The target is a PqqD family protein from Sphingomonas.

Target sequence: MSATYRRTAATMSTDVGDDVVALQADRGFAYGMEEVTATVWRLLEEPRGIDDLVARLTSEYEVDDAQCRAEVVALLEQMTSEGLVEEVR

Starting antibody Fv, with heavy and light chains each numbered sequentially: VH: EVQLVQSGAEVKKPGESLKISCKGSGYNFDDSSIGWVRQMPGKGLEWMGIIIPIWDSARYSPSFQGQVTISADKSISTAYLQWSSLKASDTAMYYCARLNTKGSSGQAFLYWGQGTLVTVSS VL: QSVLTQPPSVSGAPGQRVTISCTGSSSITLLGERRHWYQQLPGTAPKLLIYGNSERPSGVPDRFSGSKSGTSASLAITGLQSEDEADYYCQSKELLKLIFVFGGGTKLTVL

Here is the predicted structure of the unmutated complex.
Amino acid sequence: MSATYRRTAATMSTDVGDDVVALQADRGFAYGMEEVTATVWRLLEEPRGIDDLVARLTSEYEVDDAQCRAEVVALLEQMTSEGLVEEVR
Amino acid sequence: EVQLVQSGAEVKKPGESLKISCKGSGYNFDDSSIGWVRQMPGKGLEWMGIIIPIWDSARYSPSFQGQVTISADKSISTAYLQWSSLKASDTAMYYCARLNTKGSSGQAFLYWGQGTLVTVSS
Amino acid sequence: QSVLTQPPSVSGAPGQRVTISCTGSSSITLLGERRHWYQQLPGTAPKLLIYGNSERPSGVPDRFSGSKSGTSASLAITGLQSEDEADYYCQSKELLKLIFVFGGGTKLTVL
């Protein structure tokens, strides 16, 4: 079982080279995402569960599954606290 | 060629206001962000803040929030750093630097201005 | 919040190899932000030396190299020359926020 996450309606973003820059309109703060963080953000263009995110990241990057899962969970917690993403359920 | 040219050195008294400038050339000003960096005499580099032209938005280091104002005038490709009331502790070298947004060099300061020395003394 | 820790000084003899470390306070290793390195010669503006952990801008000799593992990054300088005597800074940003961070700087002395 894994929770599903989606981008909040208040957040808009654009690609800047390989990176993503985002604006959370409710708070008026801008964010910058690079590397794996940018990849996770792009994958969340559609709602996704943690298992799906980990599977896609481990297929693209040479990383340990358990390490990847721990870091994805931590990243999603931070994104949630900043109002960039929300849990669906 | 990309250049960042800063305004000249300043000698000011405490309590005075100041606005220093950083004019960019050789690139599309709207495609890049300009950061400001302080270097106190004999000390290291401190990031102060950045102006993000696509959203006309500034972001500040927590240490400098409320202490300075960062702005830009896109029509003349110029970024600004300003103080409403200078303190002696504001004596430092101030650099502007362009954040590169292409490839893996994104979030790095590729081009730097020559620096503006600000001296605040009574 | 985020802190980049560098040794305050390093030294080496001409022709030798030195390394300068840059350790971040974050424990997140997969998602670790890129490390960039700057050289500041006395009386001059900083100059980008290494970007994206390991890439050299045009004009930087290959005796300068960078690497990153987890929260730690390293600048290596081989074939030390007297003109390498300078201050070296690492730089990164916070994971999500556009808040940039420089390390405290490392003074390299060539003996």

Every structure and outcome here is computed rather than measured, with each effect taken from a comparison of how well the predicted interfaces score.

## Mutant 1: light L30→H

Light L30, in CDR-L1, lies against target V36, V63, C68 and E71, and its backbone hydrogen-bonds to E71. With histidine here, the mutant draws roughly level with the parent sequence, the best design so far, and the mutation is dropped. Histidine touches target Q67 and E71 and hydrogen-bonds to Q67, a polar contact that may offset the lost hydrophobic ones.

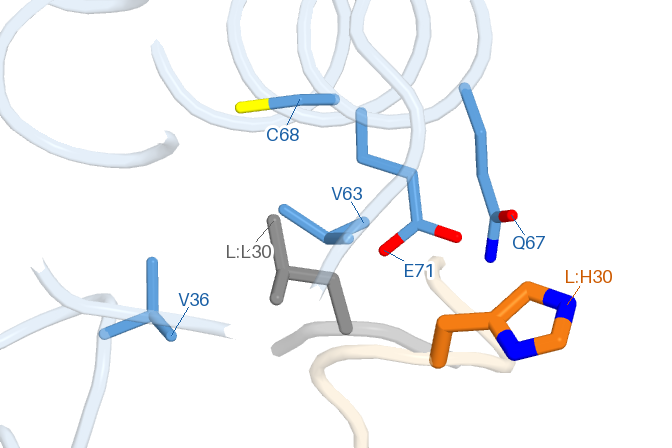
Light L30→H, with the old side chain gray, the new one orange, and target V36, V63, Q67, C68 and E71 blue. Dashes in these pictures mark polar contacts in a single prediction; the discussion ignores those that don't recur across predictions.

## Mutant 2: light L31→Y

Neighboring light L31 contacts target V36, E71 and L75, and also makes a backbone hydrogen bond to E71. Tyrosine leaves the prediction essentially unchanged, so leucine stays. The ring keeps only the contact with target V36, but a backbone hydrogen bond appears between light L98 and target A30 and may compensate.

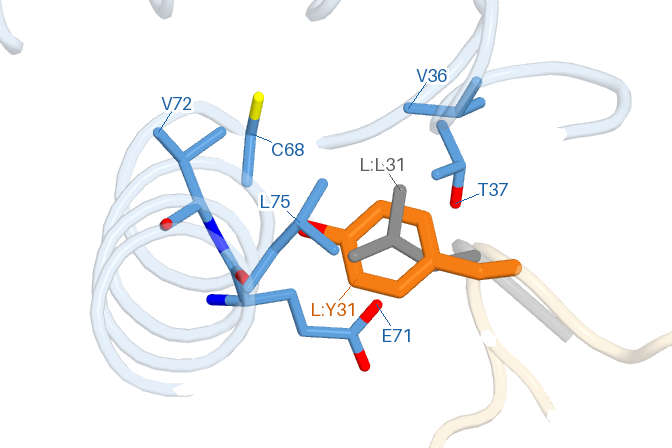
Light L31→Y among target V36, E71, V72 and L75.

## Mutant 3: light K97→R

Light K97, in CDR-L3, rests on target Y31 and forms a salt bridge with target E82. The arginine mutant comes out ahead in the prediction and becomes the parent sequence.

Arginine preserves the salt bridge while lying against target F29, Y31 and E82. Its flat guanidinium group probably suits a site where aromatic rings adjoin an acid. Heavy R59 also gains contacts with target G28 and A30, which may contribute.

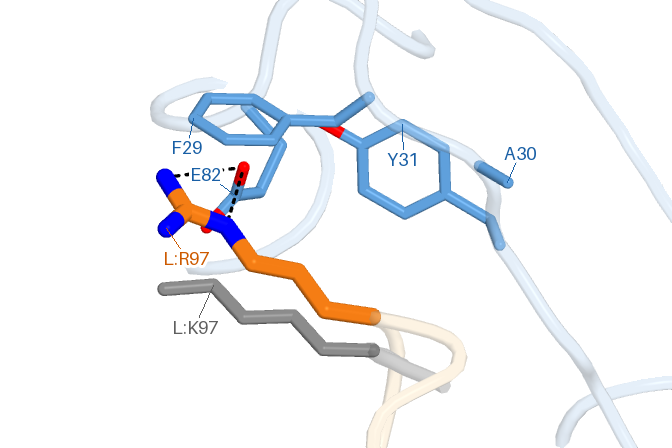
Light K97→R beside target F29, Y31 and E82.

## Mutant 4: light L96→M

Light L96 nestles among target Y31, M33, Q78, M79 and L84, and its backbone pairs with that of target G32. Methionine brings a large predicted loss and is not kept. The backbone bond survives, but the side chain now meets target L75, Q78 and M79, leaving Y31, M33 and L84. Both amino acids are hydrophobic, so the site probably selects for shape, with branched leucine fitting better between strand and helix.

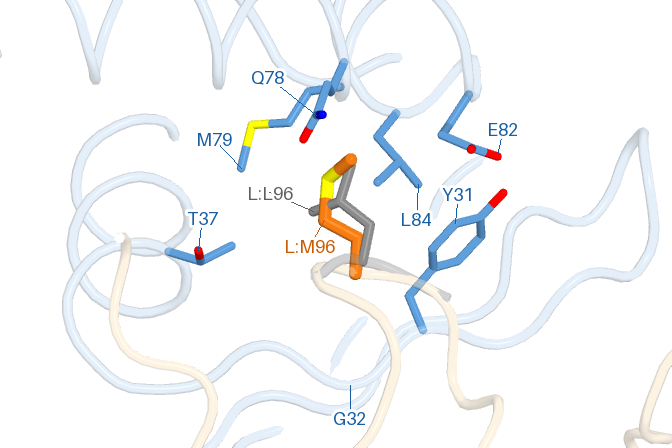
Light L96→M with target Y31, G32, Q78, M79 and L84.

## Mutant 5: heavy Q107→F, light L96→S and L98→N

Heavy Q107 hydrogen-bonds to target D19. Light L96 occupies the site just described, while light L98 touches target A30 and Y31 and pairs with the A30 backbone. Replacing all three puts the mutant far behind in the prediction, and the parent sequence stands.

No reliable binding arrangement emerges, so there are no new contacts to interpret. Exchanging both leucines for polar residues plausibly removes a hydrophobic anchor, although no single mutation can be blamed.

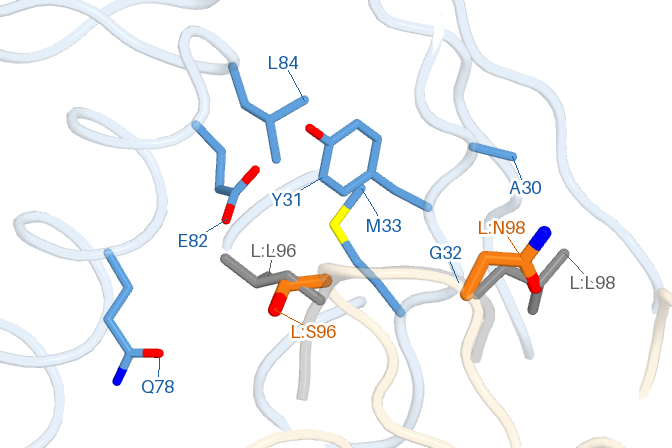
Light L96→S and L98→N, overlaid on the parent's pose, near target A30, Y31, G32 and M33.

## Mutant 6: light L95→K

Light L95 only grazes target G32, T37, L75 and Q78. Lysine produces neither a clear predicted gain nor a loss, and is set aside. It stays just as loosely engaged with the same residues, suggesting that this side chain contributes little.

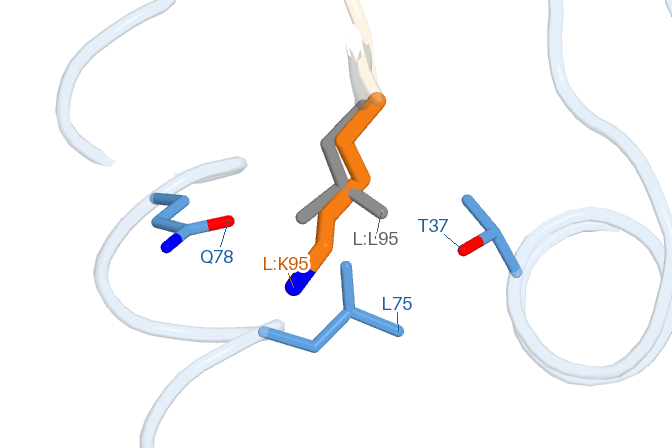
Light L95→K near target T37, L75 and Q78.

## Mutant 7: heavy S33→F

Heavy S33, in CDR-H1, has no consistent contact with the target. Phenylalanine gives a predicted gain and joins light R97 in the parent sequence. The ring reaches target V16 and V21, both on strands, and probably covers a hydrophobic patch that serine is too short and polar to use.

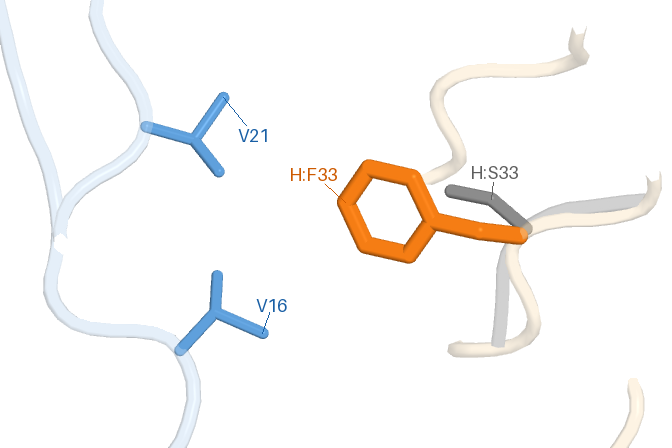
Heavy S33→F beside target V16 and V21.

## Mutant 8: light L96→I

In this parent sequence, light L96 contacts target Y31, Q78, M79 and L84 and pairs with the G32 backbone. The isoleucine mutant comes out behind in the prediction, so leucine remains. Isoleucine holds the backbone bond but trades target Y31 and L84 for M33 and E82. Since the mutation merely moves a branch, the result again points to shape, and both methionine and isoleucine lose touch with target Y31 and L84.

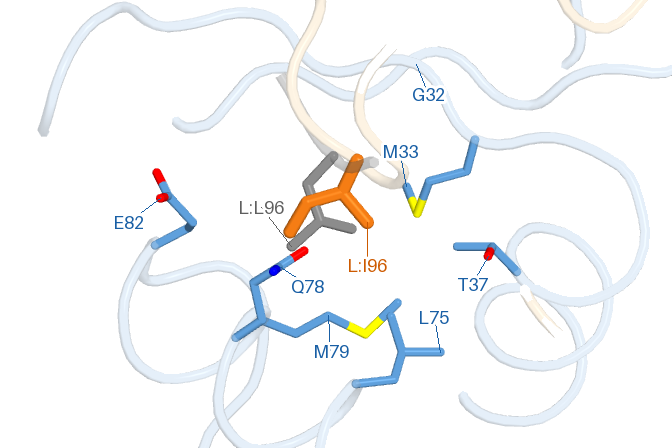
Light L96→I among target G32, M33, Q78, M79 and E82.

## Mutant 9: heavy S104→R, light L95→P and R97→T

Heavy S104 makes a backbone hydrogen bond to target D18, and light L95 skims the surface. Light R97 engages target F29, Y31 and E82, although it sits near the like charge of target R27. The combination gives a large predicted loss and is discarded.

Heavy R104 loses the hydrogen bond, light P95 makes little contact, and light T97 retains only target Y31. The missing salt bridge is a likely cost, but proline may also distort CDR-L3, and the effects cannot be separated.

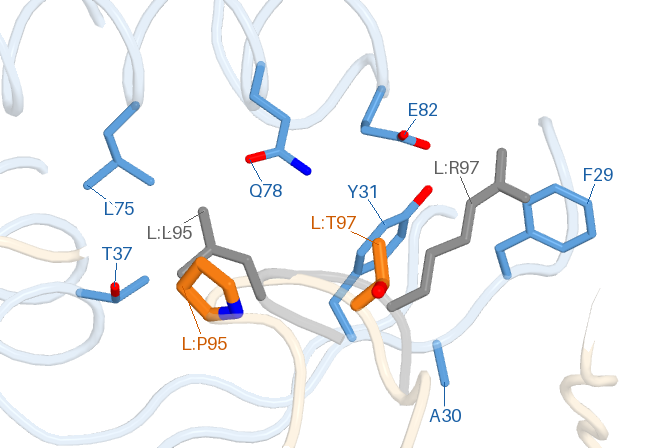
Light R97→T and L95→P with target F29, Y31, L75, Q78 and E82.

## Mutant 10: heavy G106→L, light L96→Y and R97→S

Heavy G106 scarcely reaches target D19, whereas light L96 and R97 together cover target F29, Y31, Q78, M79, E82 and L84. This mutant falls far behind in the prediction, leaving the parent sequence unchanged.

Heavy L106 adds contacts with target D19 and V21. However, light Y96 loses target M79 and L84, and light S97 gives up the salt bridge and nearly all contact. The disruption in CDR-L3 probably outweighs anything the heavy chain adds.

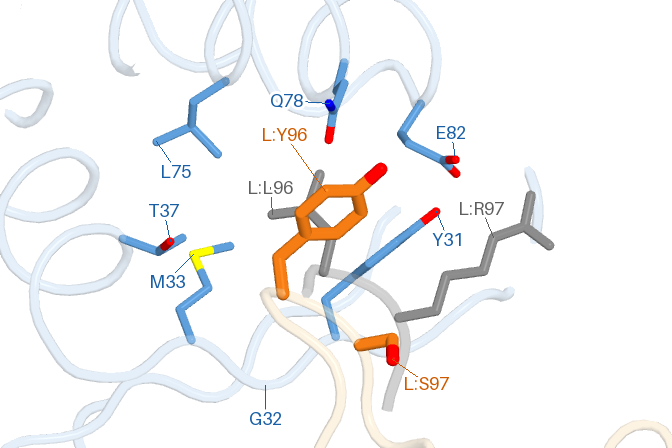
Light L96→Y and R97→S near target Y31, G32, L75, Q78 and E82.

## Mutant 11: light K93→T

Light K93 lies along target G32 and E34 and hydrogen-bonds to the G32 backbone. Threonine alone causes a large predicted loss, so lysine is retained. The shorter residue loses that bond and only brushes target E34. Lysine's reach seems important, and its positive charge probably suits the acidic surroundings.

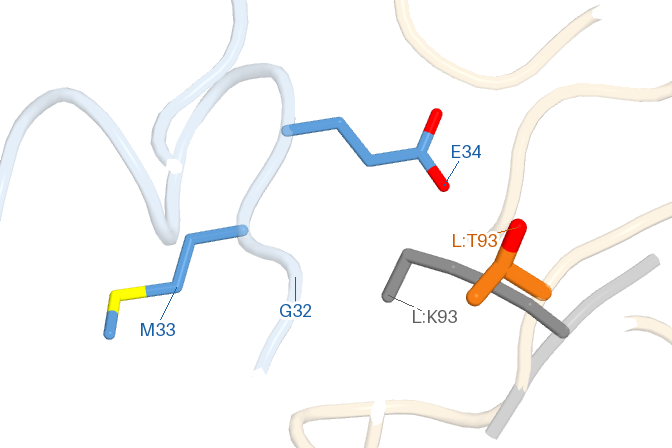
Light K93→T beside target G32, M33 and E34.

## Mutant 12: light R97→K

Light R97 contacts target F29, Y31 and E82, with a salt bridge to E82. Restoring lysine puts the mutant behind in the prediction, and arginine stays. Lysine keeps the salt bridge and target Y31 but no longer lies closely against F29 or E82. Together with mutant 3, this suggests that arginine's broader contact matters beyond its charge.

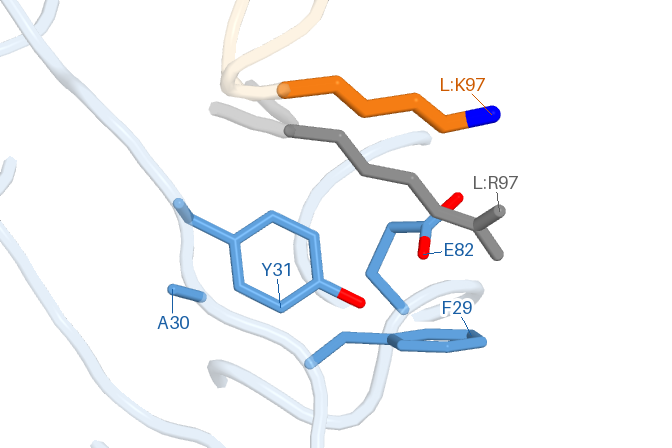
Light R97→K with target F29, A30, Y31 and E82.

## Mutant 13: heavy T101→E, light R34→P and R97→P

Heavy T101 touches target V16 and pairs with the G17 backbone. Light R34 forms salt bridges with target D19, E34 and E35, as light R97 does with target E82. The result is a large predicted loss, and none of the mutations is carried forward.

The prolines remove these salt bridges, while heavy E101 keeps target V16 but loses the backbone bond. Stripping positive charge and adding negative charge opposite an acidic surface is probably costly, though altered loop shapes could also contribute.

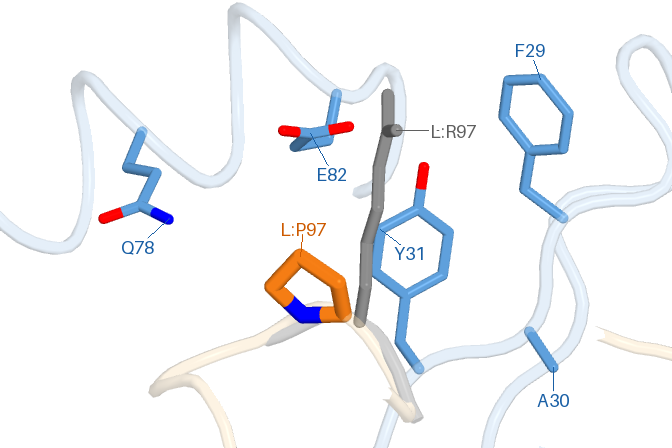
Light R97→P near target F29, Y31, Q78 and E82.

## Mutant 14: heavy G106→L and Q107→S, light I28→N

In CDR-H3, heavy G106 makes only glancing contact with target D19, to which heavy Q107 hydrogen-bonds. Light I28 leans on target E71. The mutant comes out ahead in the prediction, and all three mutations enter the parent sequence.

Heavy L106 now sits against target V16, D19 and V21, with a backbone hydrogen bond to D19. Heavy S107 bonds to target E34 through both side chain and backbone, and heavy S104 gains a side-chain bond to target D18. Light N28 largely withdraws from target E71. A closer fit of CDR-H3 is the likely explanation, but no mutant isolates any of these changes.

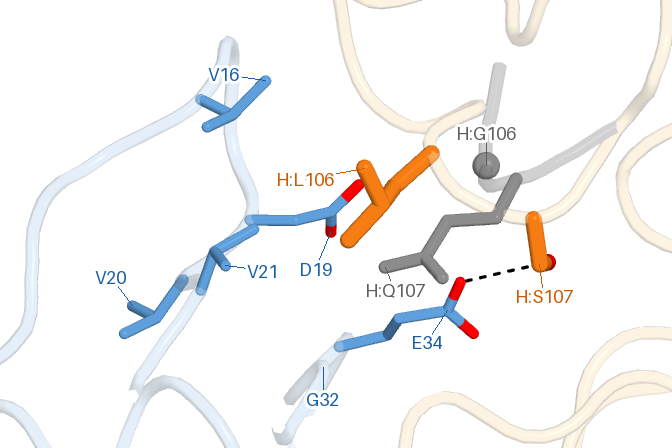
Heavy G106→L and Q107→S, with the old binder overlaid on the new pose, beside target V16, D19, V21 and E34.

## Mutant 15: heavy F33→M, R59→Y and L106→Q

Heavy F33 and L106 share target V16 and V21, and L106 also meets target D19. Heavy R59 touches target A30 and hydrogen-bonds to the G28 backbone. The prediction is close to a tie, so the parent sequence is kept.

Heavy M33 still covers both valines, heavy Y59 lies against target L23, F29 and A30, and heavy Q106 contacts target D19 and E34. New contacts may balance those lost, although opposing effects could be hidden in the combination.

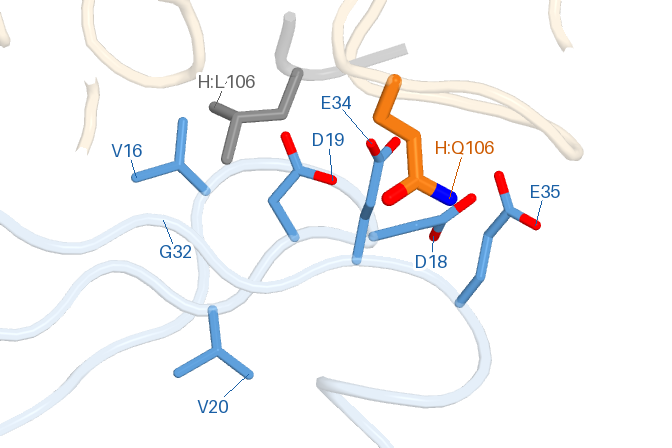
Heavy L106→Q among target V16, D19 and E34.

## Mutant 16: heavy R59→Q, light L30→Y and R97→Y

Heavy R59 engages target G28 and A30, and light L30 rests on target V36, V63 and C68. Light R97 spans target F29, Y31 and E82. Mutating them together yields a predicted loss, and the mutant is dropped.

Heavy Q59 hydrogen-bonds to the target A30 backbone, while light Y30 leaves target V36 and adds contacts including D64 and Q67. Light Y97 loses target F29 and replaces the E82 salt bridge with a hydrogen bond. That fits the earlier preference for arginine, though the other mutations may share the cost.

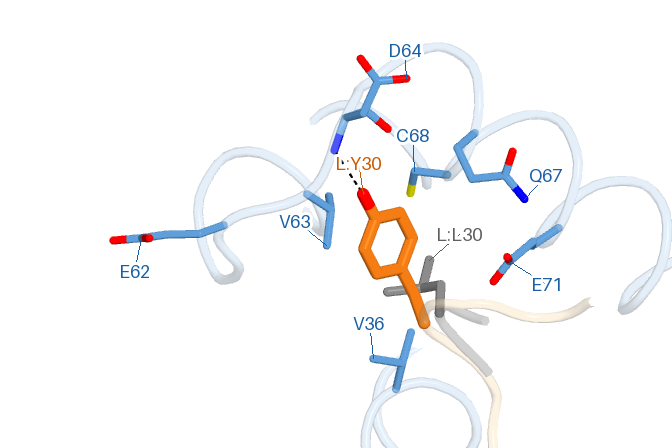
Light L30→Y with target V36, V63, D64, Q67, C68 and E71.

## Mutant 17: light L95→F

Light L95 still sits at the fringe of target G32, T37, L75 and Q78. Phenylalanine comes out about even in the prediction and is not adopted. The ring does settle against target L75 and Q78, so its contacts alone do not explain the lack of a gain. As with lysine, the side chain here appears to matter little.

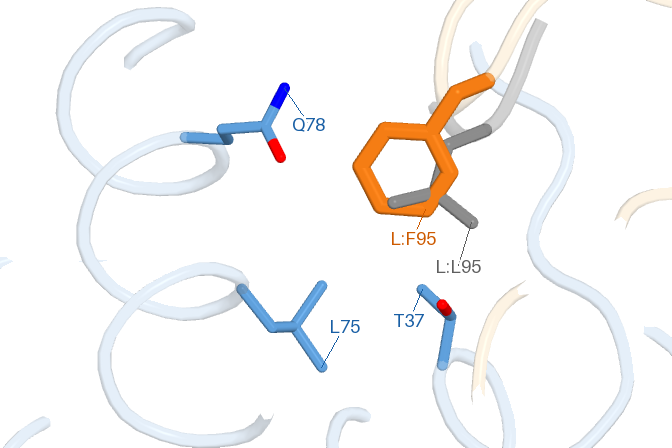
Light L95→F beside target T37, L75 and Q78.

## The resulting design and the target's preferences

The best design is mutant 14, which comes out far ahead of the starting sequence in the prediction. It carries heavy S33→F, G106→L and Q107→S, together with light I28→N and K97→R.

Final sequence: VH: EVQLVQSGAEVKKPGESLKISCKGSGYNFDDSFIGWVRQMPGKGLEWMGIIIPIWDSARYSPSFQGQVTISADKSISTAYLQWSSLKASDTAMYYCARLNTKGSSLSAFLYWGQGTLVTVSS VL: QSVLTQPPSVSGAPGQRVTISCTGSSSNTLLGERRHWYQQLPGTAPKLLIYGNSERPSGVPDRFSGSKSGTSASLAITGLQSEDEADYYCQSKELLRLIFVFGGGTKLTVL

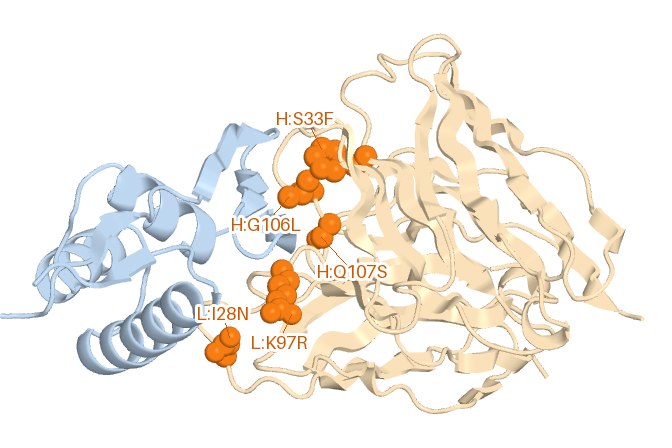
The whole final complex, with the target pale blue, the binder pale orange, and side chains that differ from the start as orange spheres.

The predictions favor a CDR-L3 that pairs with the target backbone at A30 and G32 through light L98 and L96. Single mutations give the firmest evidence in this loop. Light 96 prefers the shape of leucine, light 93 a long lysine that reaches target G32, and light 97 an arginine that combines aromatic contact with a salt bridge to target E82.

On the heavy chain, they favor hydrophobic cover for target V16 and V21, supplied by heavy F33 and probably helped by heavy L106. Hydrogen-bonding and positive groups appear to suit target D18, D19, E34 and E35, which are met by CDR-H3 and light R34, although that evidence comes from combined mutations. Heavy W55 and light T29 also sit in the interface but are untested.

Light 30, 31 and 95 tolerate the single mutations tried without a predicted gain. The changes to avoid, according to the predictions, are reshaping light L96 even conservatively, shortening light K93 and replacing light R97. Prolines in the light-chain contact loops also warrant caution, since they appear only in combinations with large predicted losses.